How can a small binder hold on to a long, helical surface where greasy side chains lie among charged ones? It has to cover the nonpolar patches without stranding a charge away from water. The target here is the flagellar protein FlgN from Leptospira, and the binder is a 76-residue minibinder built mainly of two helices. Every structure and binding outcome below is a computational prediction, not a measurement.

Target sequence: MSDLNSIHPDQSLIVLYGDKILLLDQLISNQKRQIEVFGFGDGEGAAKIEDSNLKIIHQLCSLDRLIEKTEEAVPQTSQLIELTEILFQKMEESRLLHSQTEKKMKEILKEYQKELNQVQVQIQLKRHLRQDYWKTGTC

Starting binder: SSSRLRAFLALVSEMVQVLGRLRSVEEEVEEEEEEEEEEDEEDVEELEALAAKLRASYRFVKFLQRMHLTYFLAFD

Each design mutates the reference, meaning the best binder so far, beginning with the starting sequence. Mutations carry forward only when a design becomes the new reference.

## Design 1

Problem: Does the variant with V to T at position 18, E to Y at 32 and F to M at 60 weaken or strengthen the binder's association with the target?

Solution: It greatly weakens the predicted association. In the binder's second helix, F60 lies against target F38, G43, I108 and Y112; methionine reaches G41 but loses Y112. In the first helix, Y32 gives up salt bridges to target R127 and R130, while T18 trades packing on Q113 for a hydrogen bond. The lost ring and lost charge are both plausible costs.

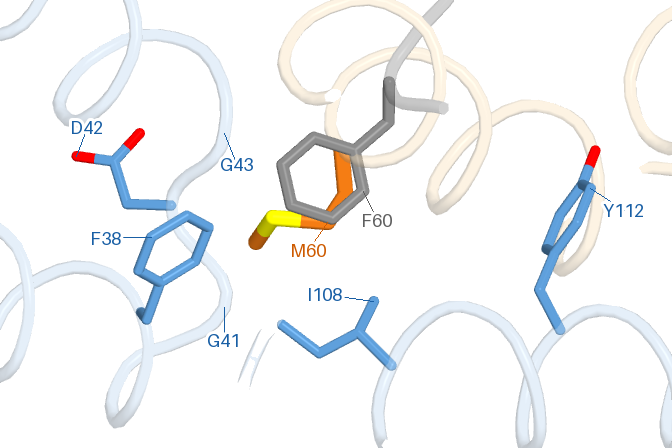
F to M at position 60 near target F38, I108 and Y112, with the old side chain gray, the new one orange and target residues blue. In every panel, a dashed line is a polar contact in that particular model; the text follows the consensus of the predictions, so the two can differ.

## Design 2

Problem: Should I prioritize A to P at position 10, E to P at 14, R to N at 21 and M to I at 67?

Solution: No, predicted binding falls steeply. Binder I67 keeps methionine's contacts, but N21 retains only the hydrogen bond to target Q113, losing N117, Q120 and L116. P10 meets target E102, and P14 nearly lets go of L109. Proline cannot donate a backbone hydrogen bond, so two of them probably disturb the first helix.

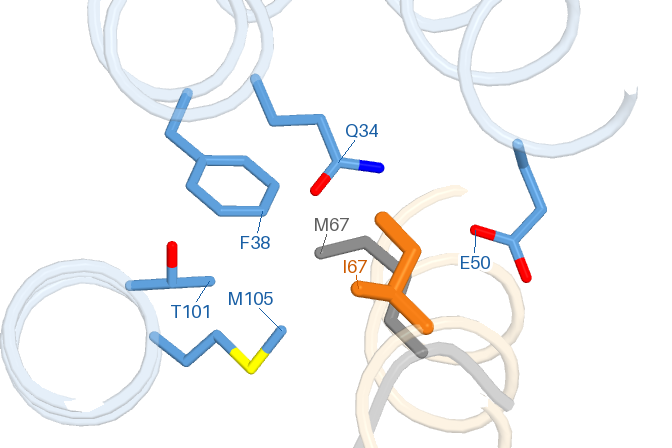
M to I at position 67, with target Q34, F38, E50 and M105.

## Design 3

Problem: How would F to M at position 60, M to R at 67, Y to S at 71 and F to L at 72 change the interaction?

Solution: It is predicted to weaken. Binder R67 gains a salt bridge to target E50 but leaves F38, and M60 loses I108. S71 drops tyrosine's hydrogen bonds to target Q34 and N53 and only grazes H98. Position 72 has no lasting contact either way. The new charge pair apparently cannot repay the lost packing and hydrogen bonds.

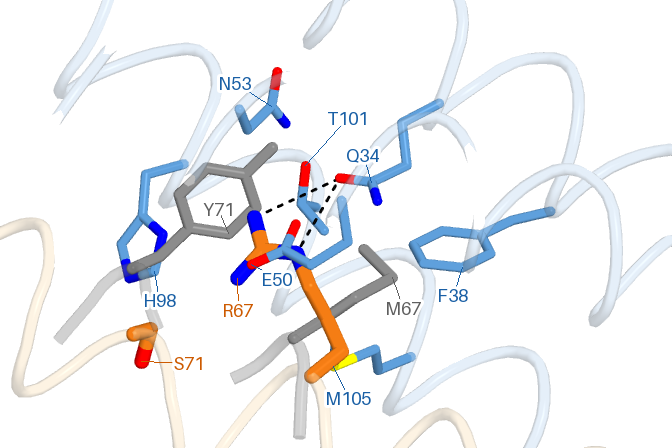
M to R at position 67 and Y to S at 71, with target Q34, E50, N53 and H98.

## Design 4

Problem: How would binding shift if the binder took on E to N at position 31, F to R at 60 and F to P at 75?

Solution: It would probably weaken severely, and the binder can no longer be placed reliably. In the reference, E31 pairs with target R127, F60 covers the patch around F38, and F75, in the terminal loop, rests on S94, R95 and H98. Putting a charge on the largely nonpolar F38 patch is one likely cause.

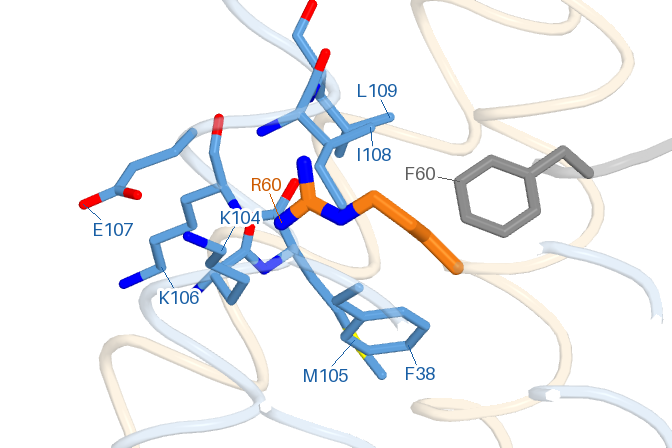
F to R at position 60, overlaid on the reference pose near target F38, M105 and I108.

## Design 5

Problem: Does the variant with M to F at position 15, S to R at 57, F to I at 63 and Y to Q at 71 weaken or strengthen the association?

Solution: It strengthens the predicted association and becomes the reference. Binder R57 still lies on target Y112 and adds a salt bridge to E115. F15 covers target M105 and L109 as methionine does, and I63 touches G43 as well as A47. Q71 keeps H98 but loses tyrosine's hydrogen bonds. The added charge pair and closer packing may explain the gain, though no mutation is tested alone.

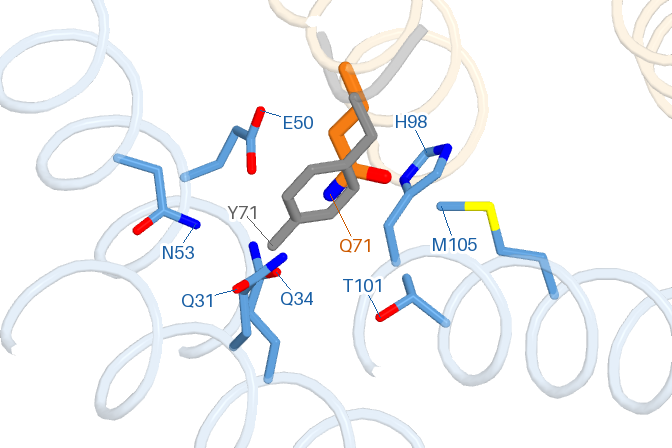
Y to Q at position 71, with target Q31, Q34, N53 and H98.

## Design 6

Problem: Should I prioritize F to Q at position 60, M to H at 67, Q to L at 71 and F to Q at 75?

Solution: No, predicted binding drops sharply, and no dependable pose emerges. In the reference, binder F60 and M67 both cover target F38, while Q71 and F75 touch H98. More polar residues at 60 and 67 plausibly suit that aromatic surface poorly.

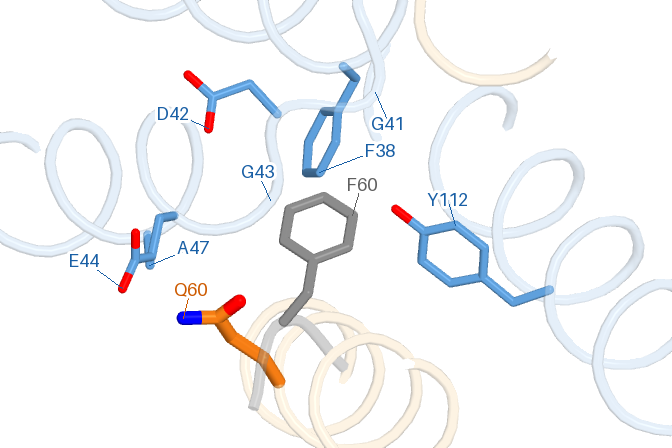
F to Q at position 60, with target F38, G41, G43 and Y112.

## Design 7

Problem: How would L to W at position 11, R to F at 57 and F to N at 60 change the interaction?

Solution: It is expected to weaken greatly. The binder shifts, and N60 holds only target Y112, leaving F38, I108 and the G41 to G43 stretch. F57 touches target E115 but cannot form a salt bridge, while W11 exchanges E102 for M105. New rings elsewhere do not seem to make up for the one at 60.

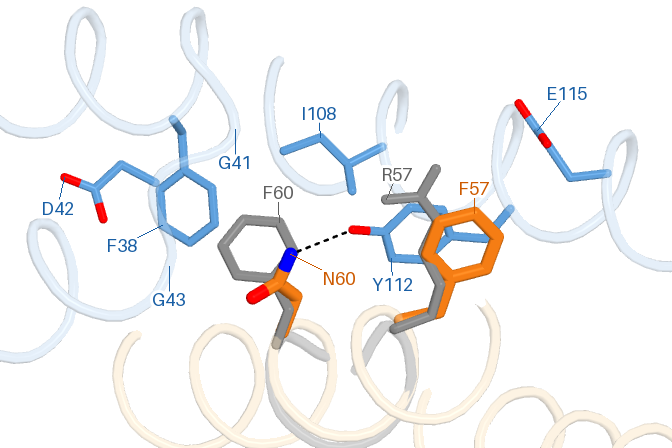
F to N at position 60 and R to F at 57, with target F38, Y112 and E115.

## Design 8

Problem: How would binding shift with F to V at position 60, L to H at 64 and F to M at 75?

Solution: It would likely become far weaker. Binder V60 reaches only target Y112. H64 keeps target F38 and I108 and adds M105, but brings polar atoms into a greasy spot; M75 adds R95 to its H98 contact. Valine's short reach suggests that position 60 needs size as well as hydrophobicity.

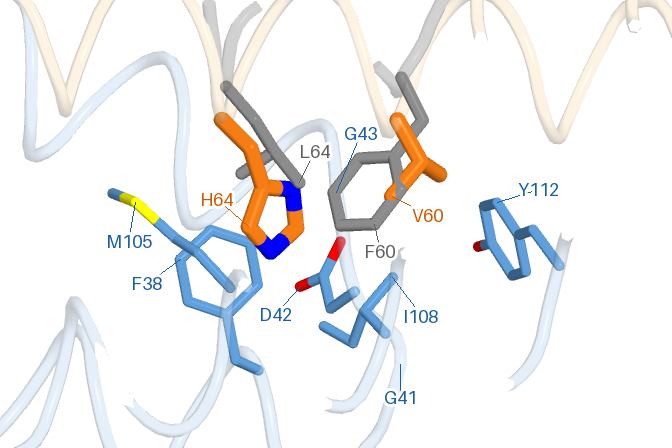
F to V at position 60 and L to H at 64, with target F38, M105, I108 and Y112.

## Design 9

Problem: Does the variant with R to K at position 21, K to R at 53, F to Y at 60 and I to L at 63 weaken or strengthen the association?

Solution: It weakens it greatly in the prediction, conservative as the mutations look. Binder Y60 loses target F38, D42 and G43, perhaps because its hydroxyl fits poorly. K21 loses hydrogen bonds to target Q113 and Q120, R53 loses a faint contact with E115, and L63 moves from G43 to A46.

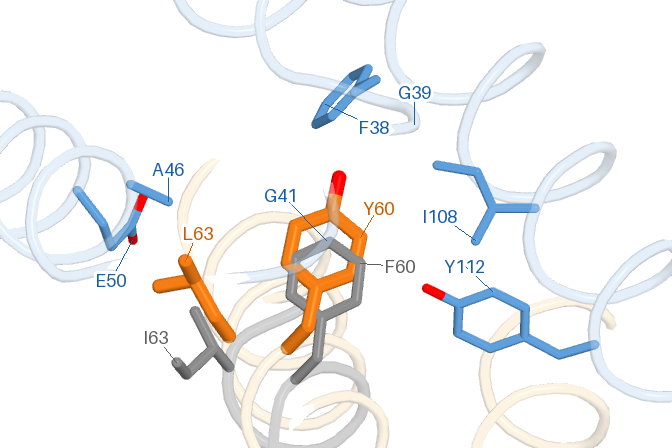
F to Y at position 60 and I to L at 63, with target F38, A46, I108 and Y112.

## Design 10

Problem: Should I prioritize F to S at position 60, R to Y at 66 and F to H at 75?

Solution: No, computed binding falls a long way, and the binder's placement becomes uncertain. In the reference, R66 only brushes target D51 and F75 rests on H98, whereas F60 spans the patch from F38 to Y112. Tiny, polar serine at 60 is therefore the leading suspect.

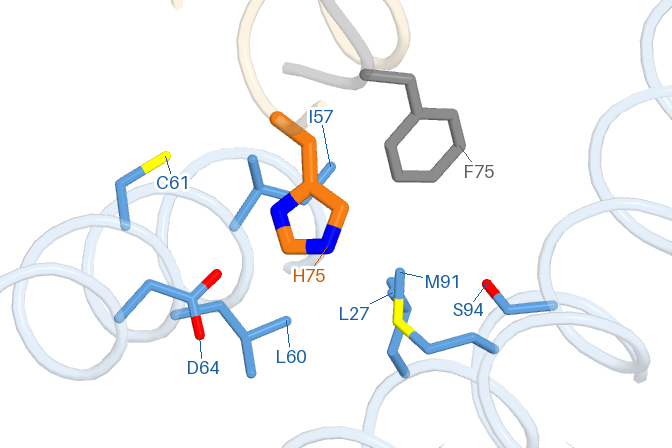
F to H at position 75, with target L27, I57, M91 and S94.

## Design 11

Problem: How would L to I at position 11, V to Q at 29, E to V at 35 and E to D at 46 change the interaction?

Solution: It is predicted to weaken drastically. The pose shifts, and all four positions lose their partners: 11 leaves target E102 and K106, 29 leaves I123, and 35 and 46 lose salt bridges to R130 and K126. Removing one acid and shortening another may loosen the hold on this basic end of the site.

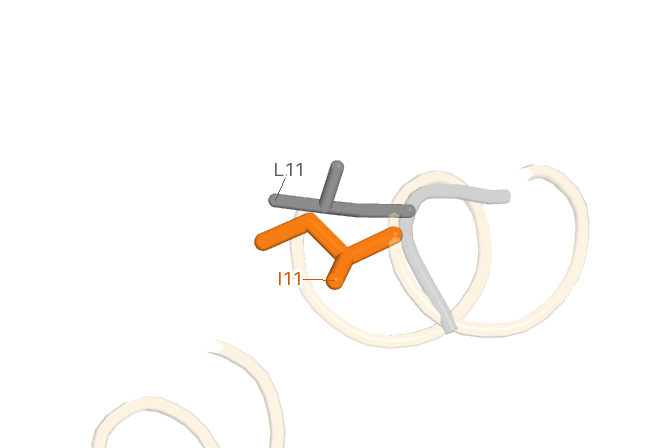
L to I at position 11, with the reference overlaid on the variant's pose and no target residue close enough to draw.

## Design 12

Problem: How would binding shift if the binder took on R to H at position 21, E to I at 39, L to M at 47 and F to W at 75?

Solution: It would probably not shift, so the reference stays. Binder H21 keeps hydrogen bonds to target Q113 and Q120, and W75 spreads from H98 onto L27, Q31 and I57. M47 loosens from target K126, I39 remains off the interface, and binder E35 loses its salt bridge to R130. Gains and losses may cancel.

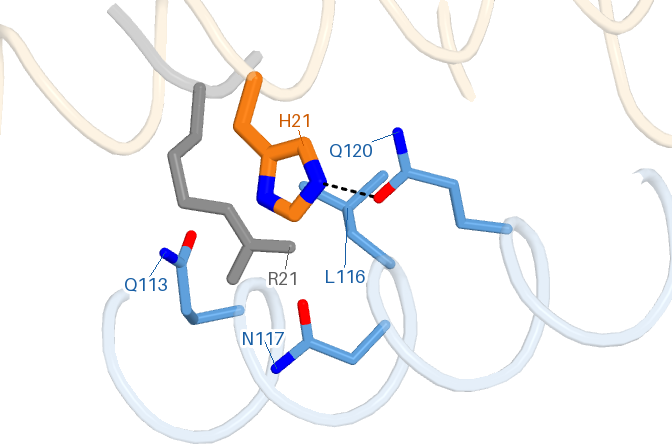
R to H at position 21, with target Q113, L116, N117 and Q120.

## Design 13

Problem: Does the variant with R to N at position 21, M to I at 67 and F to R at 75 weaken or strengthen the association?

Solution: It strengthens the predicted association, and this is the new reference. Binder I67 exchanges target Q34 for M105 while keeping F38, A46 and E50, which may make a better nonpolar fit. N21 bonds only to target Q113 and R75 has no stable partner, so contacts explain the gain only partly. The same mutations at 21 and 67 appear in design 2, which points toward the prolines as the trouble there.

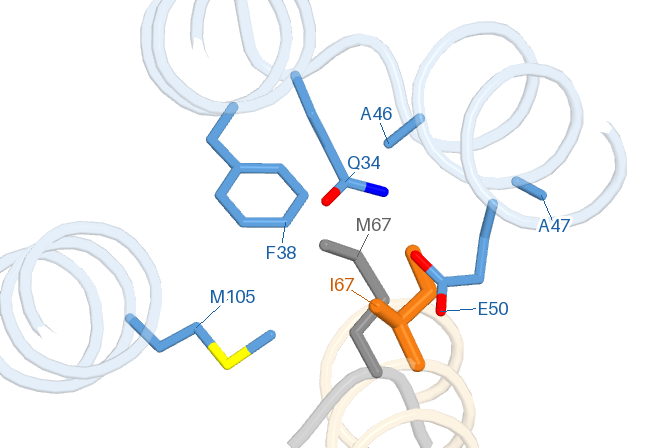
M to I at position 67, with target F38, A46, E50 and M105.

## Design 14

Problem: Should I prioritize F to Y at position 15, N to S at 21, L to G at 22 and F to T at 60?

Solution: No, expected binding is much lower, and the binder docks differently. Y15 leaves target M105 and L109 for A47, S21 and G22 lose Q113 and L116, and T60 only skims G43 and A47. Shrinking nonpolar side chains on both helices probably removes what holds the original pose.

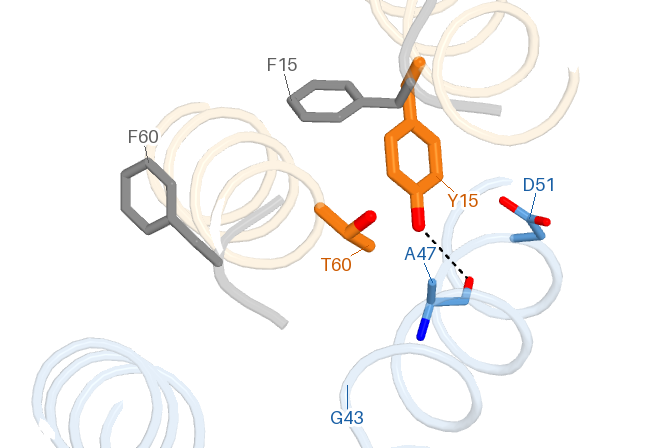
F to T at position 60 and F to Y at 15, with the reference overlaid on the variant's pose near target G43, A47 and D51.

## Design 15

Problem: How would E to Q at position 14, E to I at 31 and E to N at 36 change the interaction?

Solution: It would weaken greatly, by prediction. These first-helix glutamates pair with target K106, R127 and R130, respectively. Without them the binder slides: Q14 bonds to target N117 and Q120, positions 31 and 36 lose contact, and F15 leaves M105 and L109. The acids appear, as a group, to keep the helix in register.

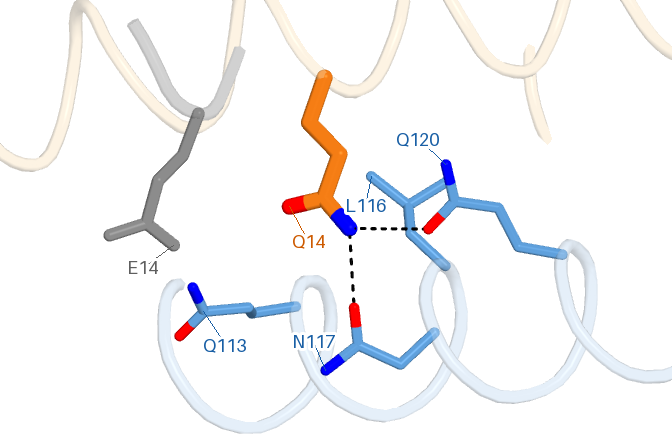
E to Q at position 14, with the reference overlaid on the variant's pose near target L116, N117 and Q120.

## Design 16

Problem: How would binding shift with L to F at position 22, E to M at 28 and T to K at 70?

Solution: It would probably stay about the same, and the mutations are not kept. Binder F22 adds target Y112 to its L116 contact, M28 settles on Q120 and I123, which glutamate only grazes, and K70 adds a salt bridge to D51. The contacts do not explain why these additions bring no gain.

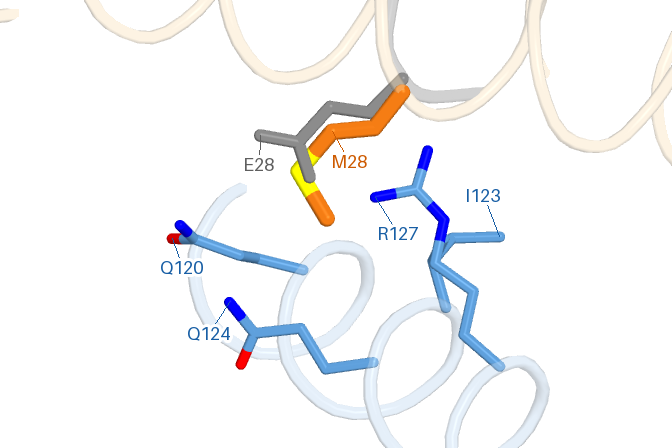
E to M at position 28, with target Q120, I123 and R127.

## Design 17

Problem: Does the variant with F to Q at position 15, E to P at 31 and A to S at 74 weaken or strengthen the association?

Solution: It severely weakens the modelled association, and the binder adopts another pose. Q15 abandons target M105 and L109, P31 loses the salt bridge to R127, and loop residue 74 drifts from L54 and I57 toward D64. A polar group facing a greasy patch and a proline within a helix could each contribute.

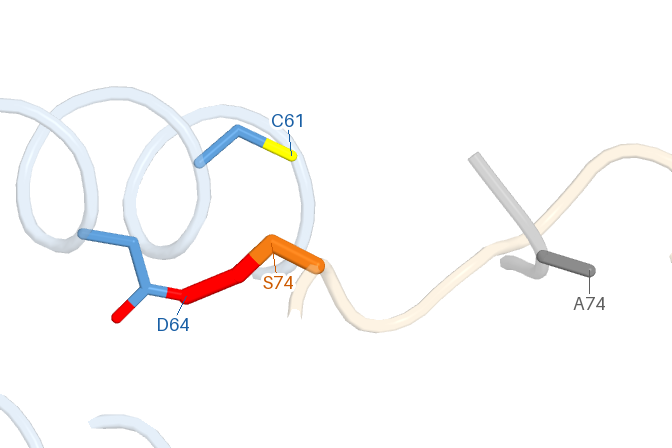
A to S at position 74, with the reference overlaid on the variant's pose near target C61 and D64.

## Design 18

Problem: Should I prioritize E to H at position 14, N to D at 21, L to R at 22 and L to P at 54?

Solution: No, predicted binding collapses, with no trustworthy pose. In the reference, binder E14 pairs with target K106, N21 bonds to Q113, L22 lies on L116, and binder L54 just brushes it. The mutations remove a salt bridge, aim a charge at a leucine and put proline in the second helix, and any of these may hurt.

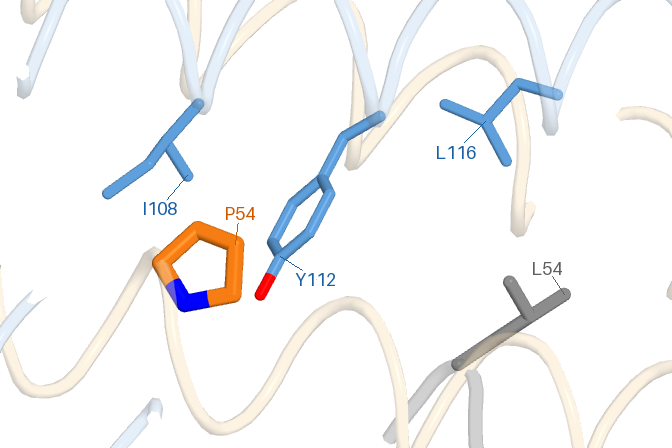
L to P at position 54, overlaid on the reference pose near target I108, Y112 and L116.

## Design 19

Problem: How would L to I at position 22, E to Q at 35, R to H at 57 and L to Y at 64 change the interaction?

Solution: It is predicted to weaken greatly. Binder Y64 keeps target F38 and I108 and adds G43 and M105, but neighboring F60 loses F38, G41 and D42, which suggests crowding. H57 reduces the salt bridge with target E115 to a hydrogen bond. I22 stays on target L116, and Q35 bonds to R130.

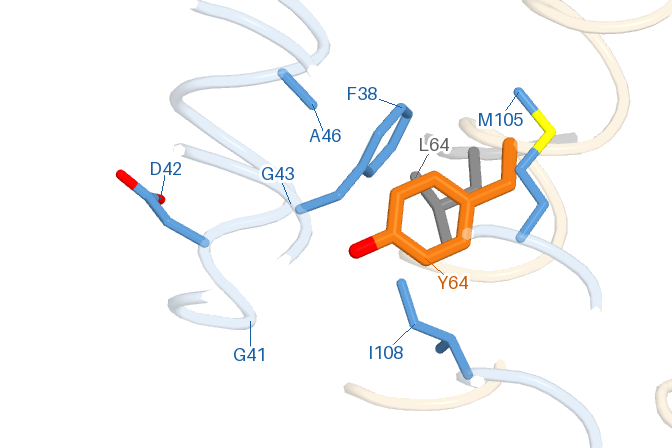
L to Y at position 64, with target F38, G43, M105 and I108.

## What the target asks of a binder

Design 13 is the best overall, with a confidently modelled interface and predicted binding far better than the start. It carries the mutations at 15, 57, 63 and 71 from design 5, plus its own at 21, 67 and 75.

Final binder: SSSRLRAFLALVSEFVQVLGNLRSVEEEVEEEEEEEEEEDEEDVEELEALAAKLRARYRFVKILQRIHLTQFLARD

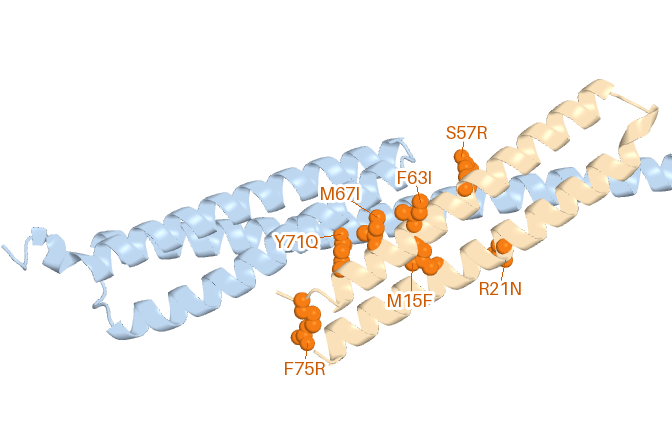
The whole final complex, with the target pale blue, the binder pale orange and side chains that differ from the start as orange spheres.

The predictions favor a nonpolar center, with binder F60 spanning target F38, G41 to G43, I108 and Y112. Every design that replaces it fares worse, even with tyrosine, although other mutations always come along. Beside it, they favor the moderately sized L64 and I67 on target F38. Along the first helix, binder F15, V18, L22, V25 and V29 supply hydrophobic side chains for the target strip from M105 to I123.

Around that center, the predictions favor complementary charges: binder glutamates at 14, 31, 32 and 36 for target K106, R127 and R130, and arginine at 57 for target E115. Binder positions 21 and 75 appear more tolerant, and extra contacts at the edges do not reliably help. The changes to avoid, on this computed evidence, are prolines within the helices, small or polar residues at the nonpolar anchors, a bulky ring at 64 and the loss of several acids at once.